Designing a nanobody against a bacterial DUF3791 domain-containing protein

Target sequence: MYIFVVGEAATLVTTNMNNSNIIRYTIACIHEFAKRHLLTYREAFNYLDRFKGVAFITEHYEAEHLLSLDEAVDDLTQVCHNNGGGIQ

Starting nanobody: QVQLQESGGGLVQAGGSLRLSCAASGRTARIDTMAWFRQTPGKEREFVAAILGEEEVMLYADSVKGRLTISRGNAKNTVSLQMNVLKPDDTAVYYCAATSDESPRLFTYWGQGTQVTVSS

Predicted structure:
Amino acid sequence: MYIFVVGEAATLVTTNMNNSNIIRYTIACIHEFAKRHLLTYREAFNYLDRFKGVAFITEHYEAEHLLSLDEAVDDLTQVCHNNGGGIQ
Amino acid sequence: QVQLQESGGGLVQAGGSLRLSCAASGRTARIDTMAWFRQTPGKEREFVAAILGEEEVMLYADSVKGRLTISRGNAKNTVSLQMNVLKPDDTAVYYCAATSDESPRLFTYWGQGTQVTVSS
């Protein structure tokens, strides 16, 4: 899974059928995280990538995608905060 | 209520280039994310690329990194897929897809697909 942000290139690597579902879910998580915390998509992605949020999505996909998006964003907020992020 | 129309498919030699376009019509104010998927017979649709917002974030499958580029078109509610250094493995039907702002998890809207065939 590769993510490319205009002006600040960022890349994730995945290559299988589960990766398509994970990419769809990651898009939804970025959207809802941005909405929750009043960020642009660029800001939300950069924050999630920097503070291990995107890694959390991919590592824990099988459990996290079963939650509501609000619950998933709660988890992402906590994960990022535990890894040095300032958003609570 | 949203219609997606792909164009630009065709036959191309390996190593060649092709540019796909997708135009949305109808209730386009509800569209949030636009994306490209592709499918070969007997397999599930495979994610290719997506663009969030007004070109703020682009996502790509690993298999297309550095060769395929998604962008917004000049006209509102259009996306393009620039396809360079094409390989026979890129042969597929390419589908344009879009999410609703109410259901960002689901690509609710799909085009009919356009065939891309890459000959060796």

The site on this DUF3791 protein combines a helical surface with the start of the chain. The nanobody's CDR2 loop lies against target I27, I30 and Y41 and pairs backbone to backbone with target F4. CDR1 hydrogen-bonds to target H31 and Y41, CDR3 reaches target A28 and L69, and the framework covers target S20, I23 and R24.

All structures and binding changes here are computed from predicted interfaces, not measured. Each round makes swaps in the parent, the best nanobody so far. Residues are numbered sequentially along each chain, not by an antibody scheme.

1. What does L52V, a shorter side chain in CDR2, do? Computed binding goes down. The parent's leucine rests against target I27, I30 and Y41, while the variant cannot be placed reliably. Valine is also hydrophobic, but it may lack the reach to cover this patch.

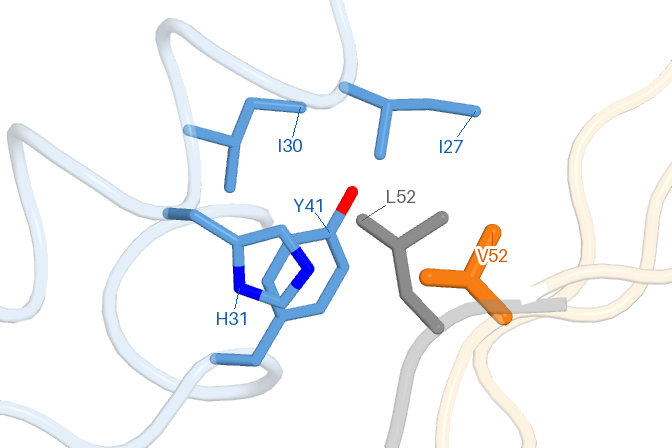
L52V beside target I27, I30, H31 and Y41, with the old side chain gray, the new one orange and target residues blue. Here and below, any dashes link polar atoms that lie close in one sampled model; only those that persist from model to model count as bonds in the text.

2. How do two small polar residues in CDR2, E56S and V57T, fare? The pair ranks worse. Binder E56 hydrogen-bonds to the backbone of target Y41, and binder V57 touches target V5 and Y41. The variant's pose is uncertain, but serine may be too short for that bond, and threonine too polar for those neighbors.

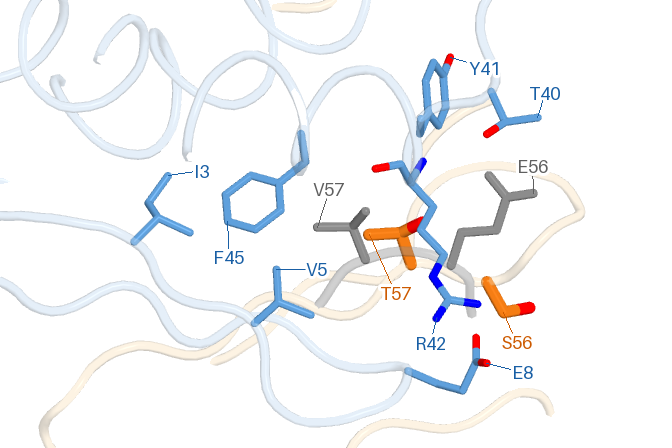
E56S and V57T with target V5, Y41, R42 and F45.

3. Suppose one CDR2 residue shrinks and the next grows, as in V57A with M58Y? This is predicted to be harmful, and no dependable pose emerges. Alanine may give up valine's packing, or the rigid tyrosine ring may fit poorly where methionine lies along target F4 and V6.

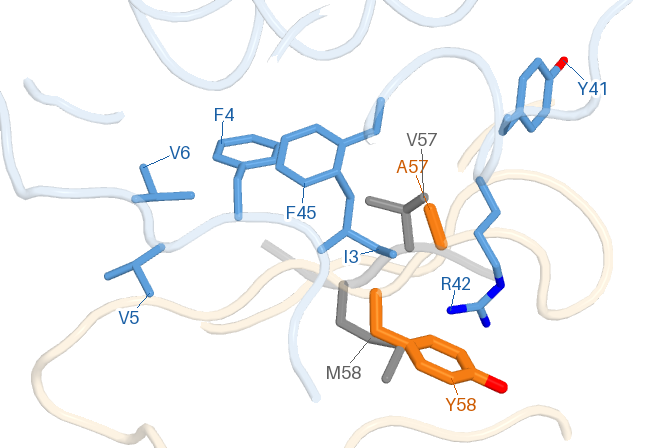
V57A and M58Y near target F4, V5, V6 and Y41.

4. What about threonine at both positions, V57T and M58T? Computed binding goes down sharply. The variant has no trustworthy structure to inspect, though putting hydroxyl groups against target F4, V5, V6 and Y41 plausibly spoils a largely hydrophobic contact.

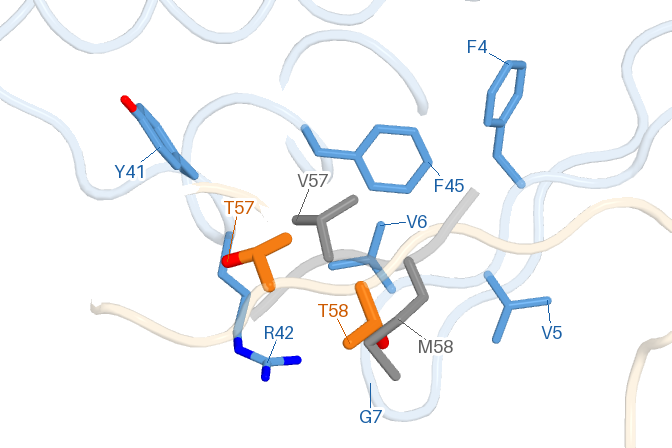
V57T and M58T alongside target F4, V5, V6 and Y41.

5. What happens when G53Y gives a CDR2 glycine an aromatic ring? The design ranks far worse. The glycine only grazes target Y41, and the tyrosine variant finds no convincing placement. The loop may have no room for a side chain, or may need a backbone shape that glycine adopts most easily.

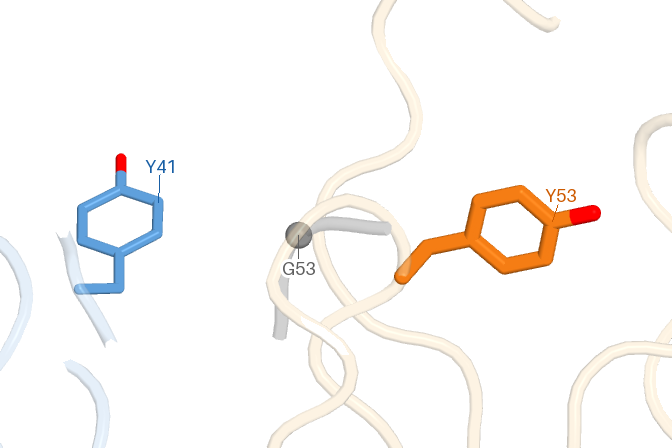
G53Y next to target Y41.

6. How does a ring do at the start of CDR2, with A50F? It is predicted to be harmful. Alanine makes only faint contact with target I27, and the variant's position is unresolved. A light contact need not mean an empty pocket, and phenylalanine may simply be too large.

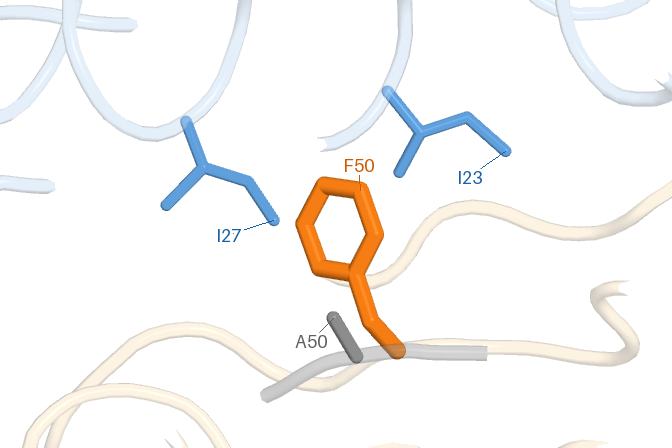
A50F with target I23 and I27.

7. What comes of pairing L59F in CDR2 with R105G in CDR3? Computed binding goes up, and both swaps enter the parent. Leucine touches target I3 and I27, and phenylalanine extends that to target M1, I23, T26 and I30. Glycine gives up arginine's packing against target Y25, A28 and L69 and its hydrogen bonds to the target backbone at H65 and L67. The ring's broader hydrophobic coverage may outweigh this loss, but neither swap is tested alone.

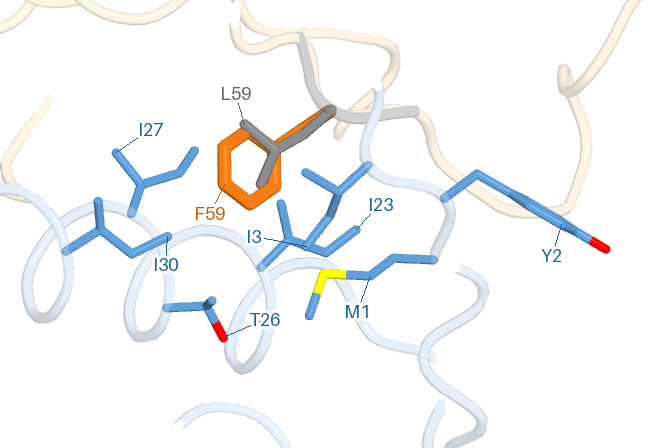
L59F among target M1, I3, I23, T26, I27 and I30.

8. Does G53T, a smaller addition to CDR2 than tyrosine, behave any differently? Predicted affinity again decreases greatly. Glycine's glancing contact with target Y41 gives way to an uncertain pose. With two quite different side chains faring alike, the likely requirement is glycine itself.

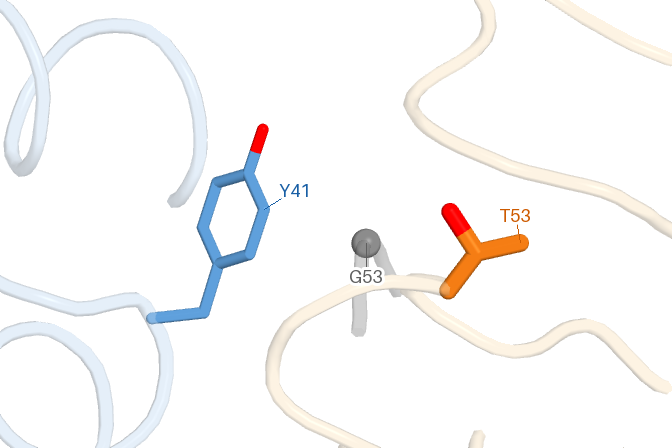
G53T near target Y41, with the variant laid onto the parent's pose.

9. How about V57S in CDR2 together with D101E in CDR3? The variant ranks far worse and cannot be positioned with confidence. Binder V57 nestles against target V5, Y41 and R42, whereas binder D101 just brushes target H31. Lost valine packing would fit the earlier rounds, although the longer acid could also contribute.

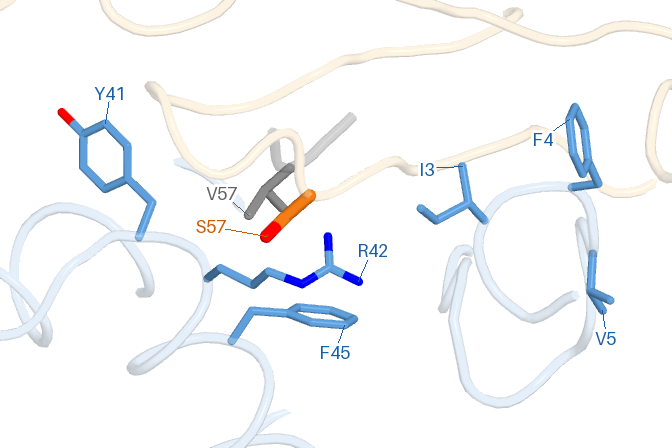
V57S beside target V5, Y41, R42 and F45.

10. What does a positive charge in CDR3, P104R, bring? Predicted affinity increases greatly, and the swap is carried forward. Proline sits against target H31 and E32. Arginine lies along target E32 and L69 and forms salt bridges with target E32 and D70, so matching this acidic patch probably explains the gain. Nearby, binder D101 gains a salt bridge to target K35, while binder L106 and F107 settle onto target A28 and I27, respectively.

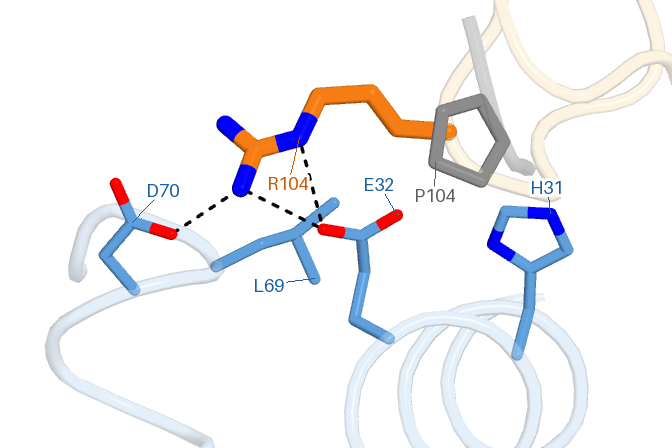
P104R with target H31, E32, L69 and D70.

11. And if R104D reverses that charge, alongside M58T in CDR2? Computed binding goes down steeply. The arginine's salt bridges vanish, and aspartate sits close to target E32, where like charges presumably repel. The bridge from binder D101 to target K35 also goes. Threonine keeps the backbone pairing with target F4, which points toward the charge reversal as the main cost without proving it.

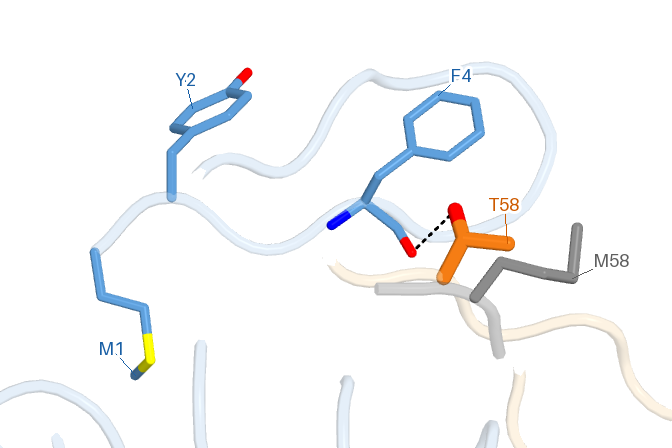
M58T near target M1, Y2 and F4.

12. What follows from two hydrophobic exchanges, M58I in CDR2 and L106F in CDR3? They are predicted to be helpful, and both join the parent. Phenylalanine keeps leucine's contact with target A28 and also reaches target L69. Isoleucine loses the backbone pairing with target F4 and has no lasting contact, while binder E56 gains packing against target R42. The ring's extra reach is a plausible cause, though the two swaps cannot be separated.

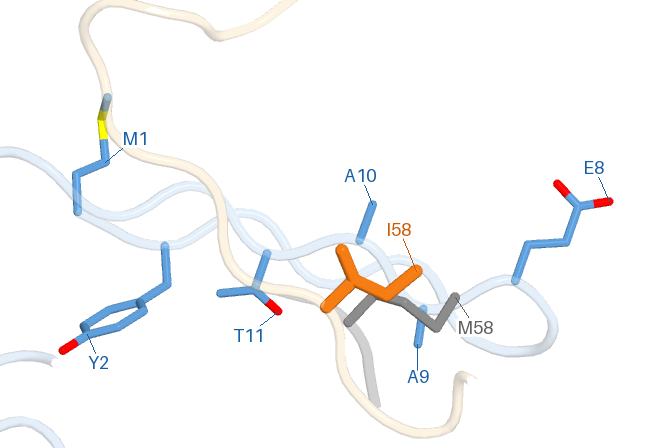
M58I with target M1, Y2 and E8 through T11.

13. How does CDR3 respond to R104Y with G105L? The design ranks far worse. Tyrosine touches target A28 and H31 but cannot replace the salt bridges. Leucine meets target Y25, A28 and L69, where glycine made little contact, yet the binder shifts and its F106 leaves target A28. The added packing apparently does not repay what is lost.

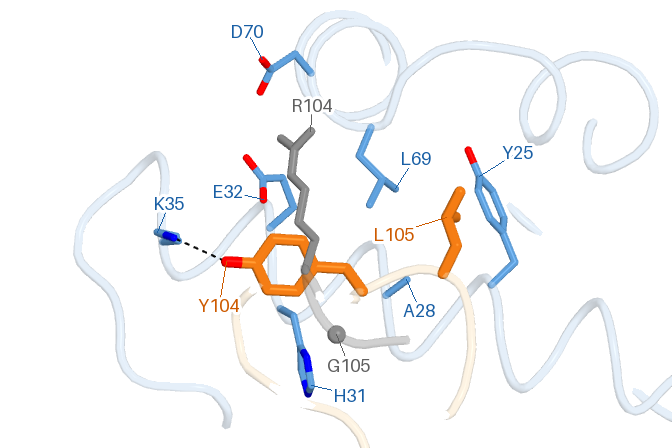
R104Y and G105L among target Y25, A28, H31, E32, L69 and D70.

14. Where do A50E in CDR2 and R104I in CDR3 lead? Predicted affinity decreases sharply, and the pose becomes unreliable. Isoleucine has no charge to offer target E32 and D70, and glutamate would put a charge where alanine skims the hydrophobic target I27. Either could be responsible.

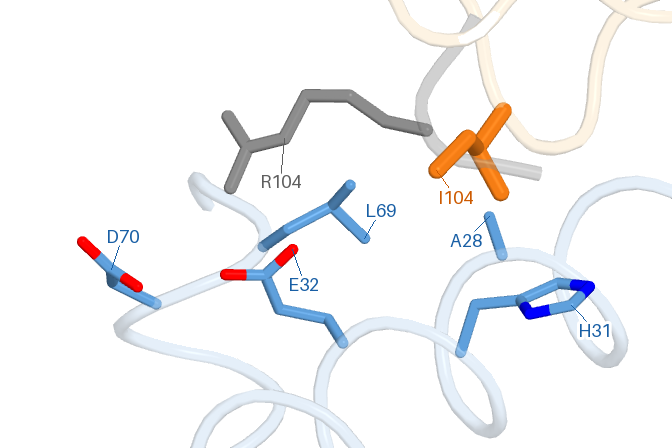
R104I near target E32, L69 and D70.

15. What if F107D trades a CDR3 ring for an acid? This is predicted to be very harmful. Phenylalanine leans on target I27, whereas aspartate finds no stable partner. The binder moves, and its R104 loses the salt bridge to target E32. The ring therefore seems both to cover a hydrophobic spot and to hold the loop in position.

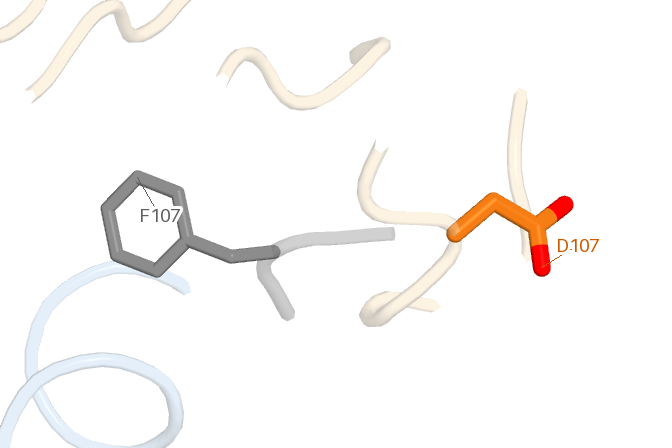
F107D with the parent laid onto the new pose and no target residue close enough to be drawn.

16. Does adding a hydroxyl in CDR3 with F106Y matter? The swap is predicted to be harmless, ranking about the same, and the parent keeps phenylalanine. Both rings lie against target A28 and L69, which suggests that the ring is what counts. New hydrogen bonds from binder Y60 and D62 to the target backbone at Y2 and M1 bring no clear gain.

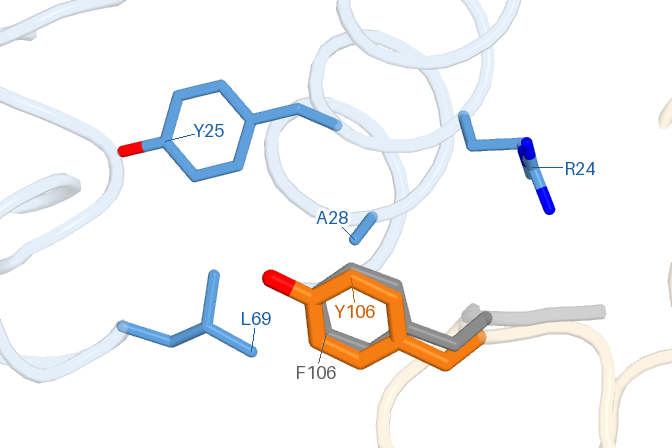
F106Y beside target R24, Y25, A28 and L69.

17. What is the effect of reversing a CDR2 charge with E56R? Computed binding goes down. Glutamate rests against target Y41 and R42 and hydrogen-bonds to their backbone, while arginine touches target V6 instead. Its side chain cannot accept hydrogen bonds from backbone amides, and new packing elsewhere, such as binder E55 against target T40, seems not to compensate.

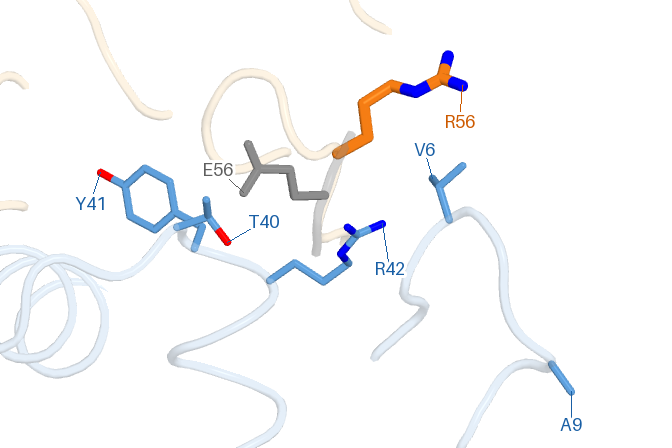
E56R with target V6, T40, Y41 and R42.

18. How does a neutral amide there, E56Q, fare with G105V in CDR3? The pair ranks far worse. Glutamine preserves the hydrogen bonds to target Y41 and R42, but valine makes no persistent contact where glycine lay lightly against the helix. The pose changes, parting binder R104 from target E32 and binder D101 from target H31. Those losses suggest that the branched valine disturbs CDR3, though it is not tested alone.

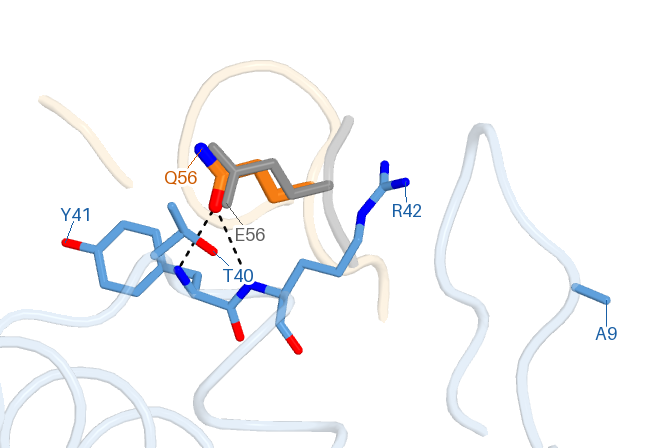
E56Q near target A9, T40, Y41 and R42.

19. What do I58T in CDR2 and R104Y in CDR3 do together? Predicted affinity decreases greatly. Binder position 58 has no consistent target contact before or after, while tyrosine only skirts target A28, E32 and L69 and forms no salt bridges. Binder L52 and E56 also lose contact with target Y41. The missing charge is a likely cause, but threonine may unsettle CDR2 as well.

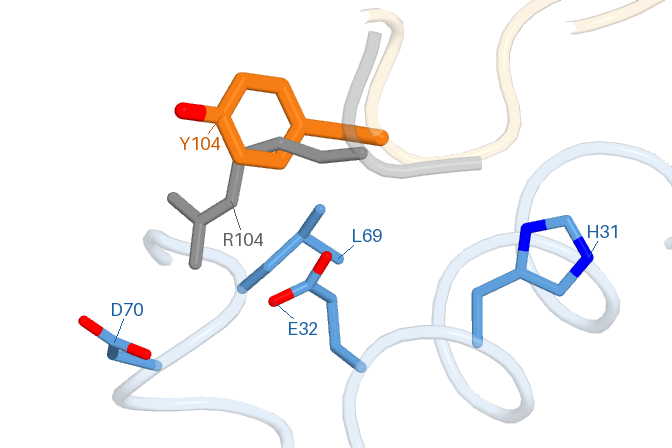
R104Y with target H31, E32, L69 and D70.

The best design is the parent made in round 12. It carries M58I, L59F, P104R, R105G and L106F, and its predicted binding ranks far better than that of the starting nanobody.

Final sequence: QVQLQESGGGLVQAGGSLRLSCAASGRTARIDTMAWFRQTPGKEREFVAAILGEEEVIFYADSVKGRLTISRGNAKNTVSLQMNVLKPDDTAVYYCAATSDESRGFFTYWGQGTQVTVSS

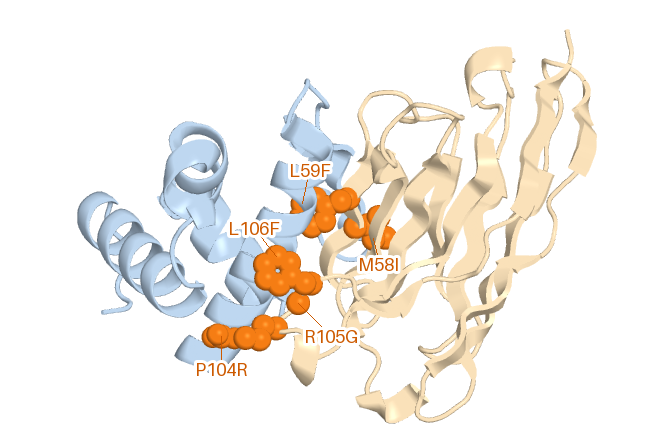
The whole final complex, with the target pale blue, the binder pale orange and side chains that differ from the start as orange spheres.

The predictions favor a binder that covers the target's hydrophobic helical surface and meets its acidic patch with a positive charge. The clearest single gain is arginine at binder 104, facing target E32 and D70. Aromatic rings suit the hydrophobic surface: in the final model, binder F59 lies on target I27, I30 and F45, binder F107 on target I27, and binder F106 on target A28 and L69, where tyrosine does about as well. The gains at 59 and 106 each come with a second swap, so their individual worth is less certain.

Around target Y41, the predictions favor hydrophobic side chains at binder L52 and probably V57, plus a long hydrogen-bond acceptor such as E56 to reach the target backbone. Binder D32, F37 and F47 also contact the target in both the starting and final models, but no round tests them.

The predictions disfavor replacing binder G53, shortening L52, enlarging A50, putting an acid at 107 or putting arginine at 56. Every variant that removes R104, replaces V57, puts threonine at 58 or exchanges G105 for a branched side chain also ranks worse or far worse, though always in company with another swap.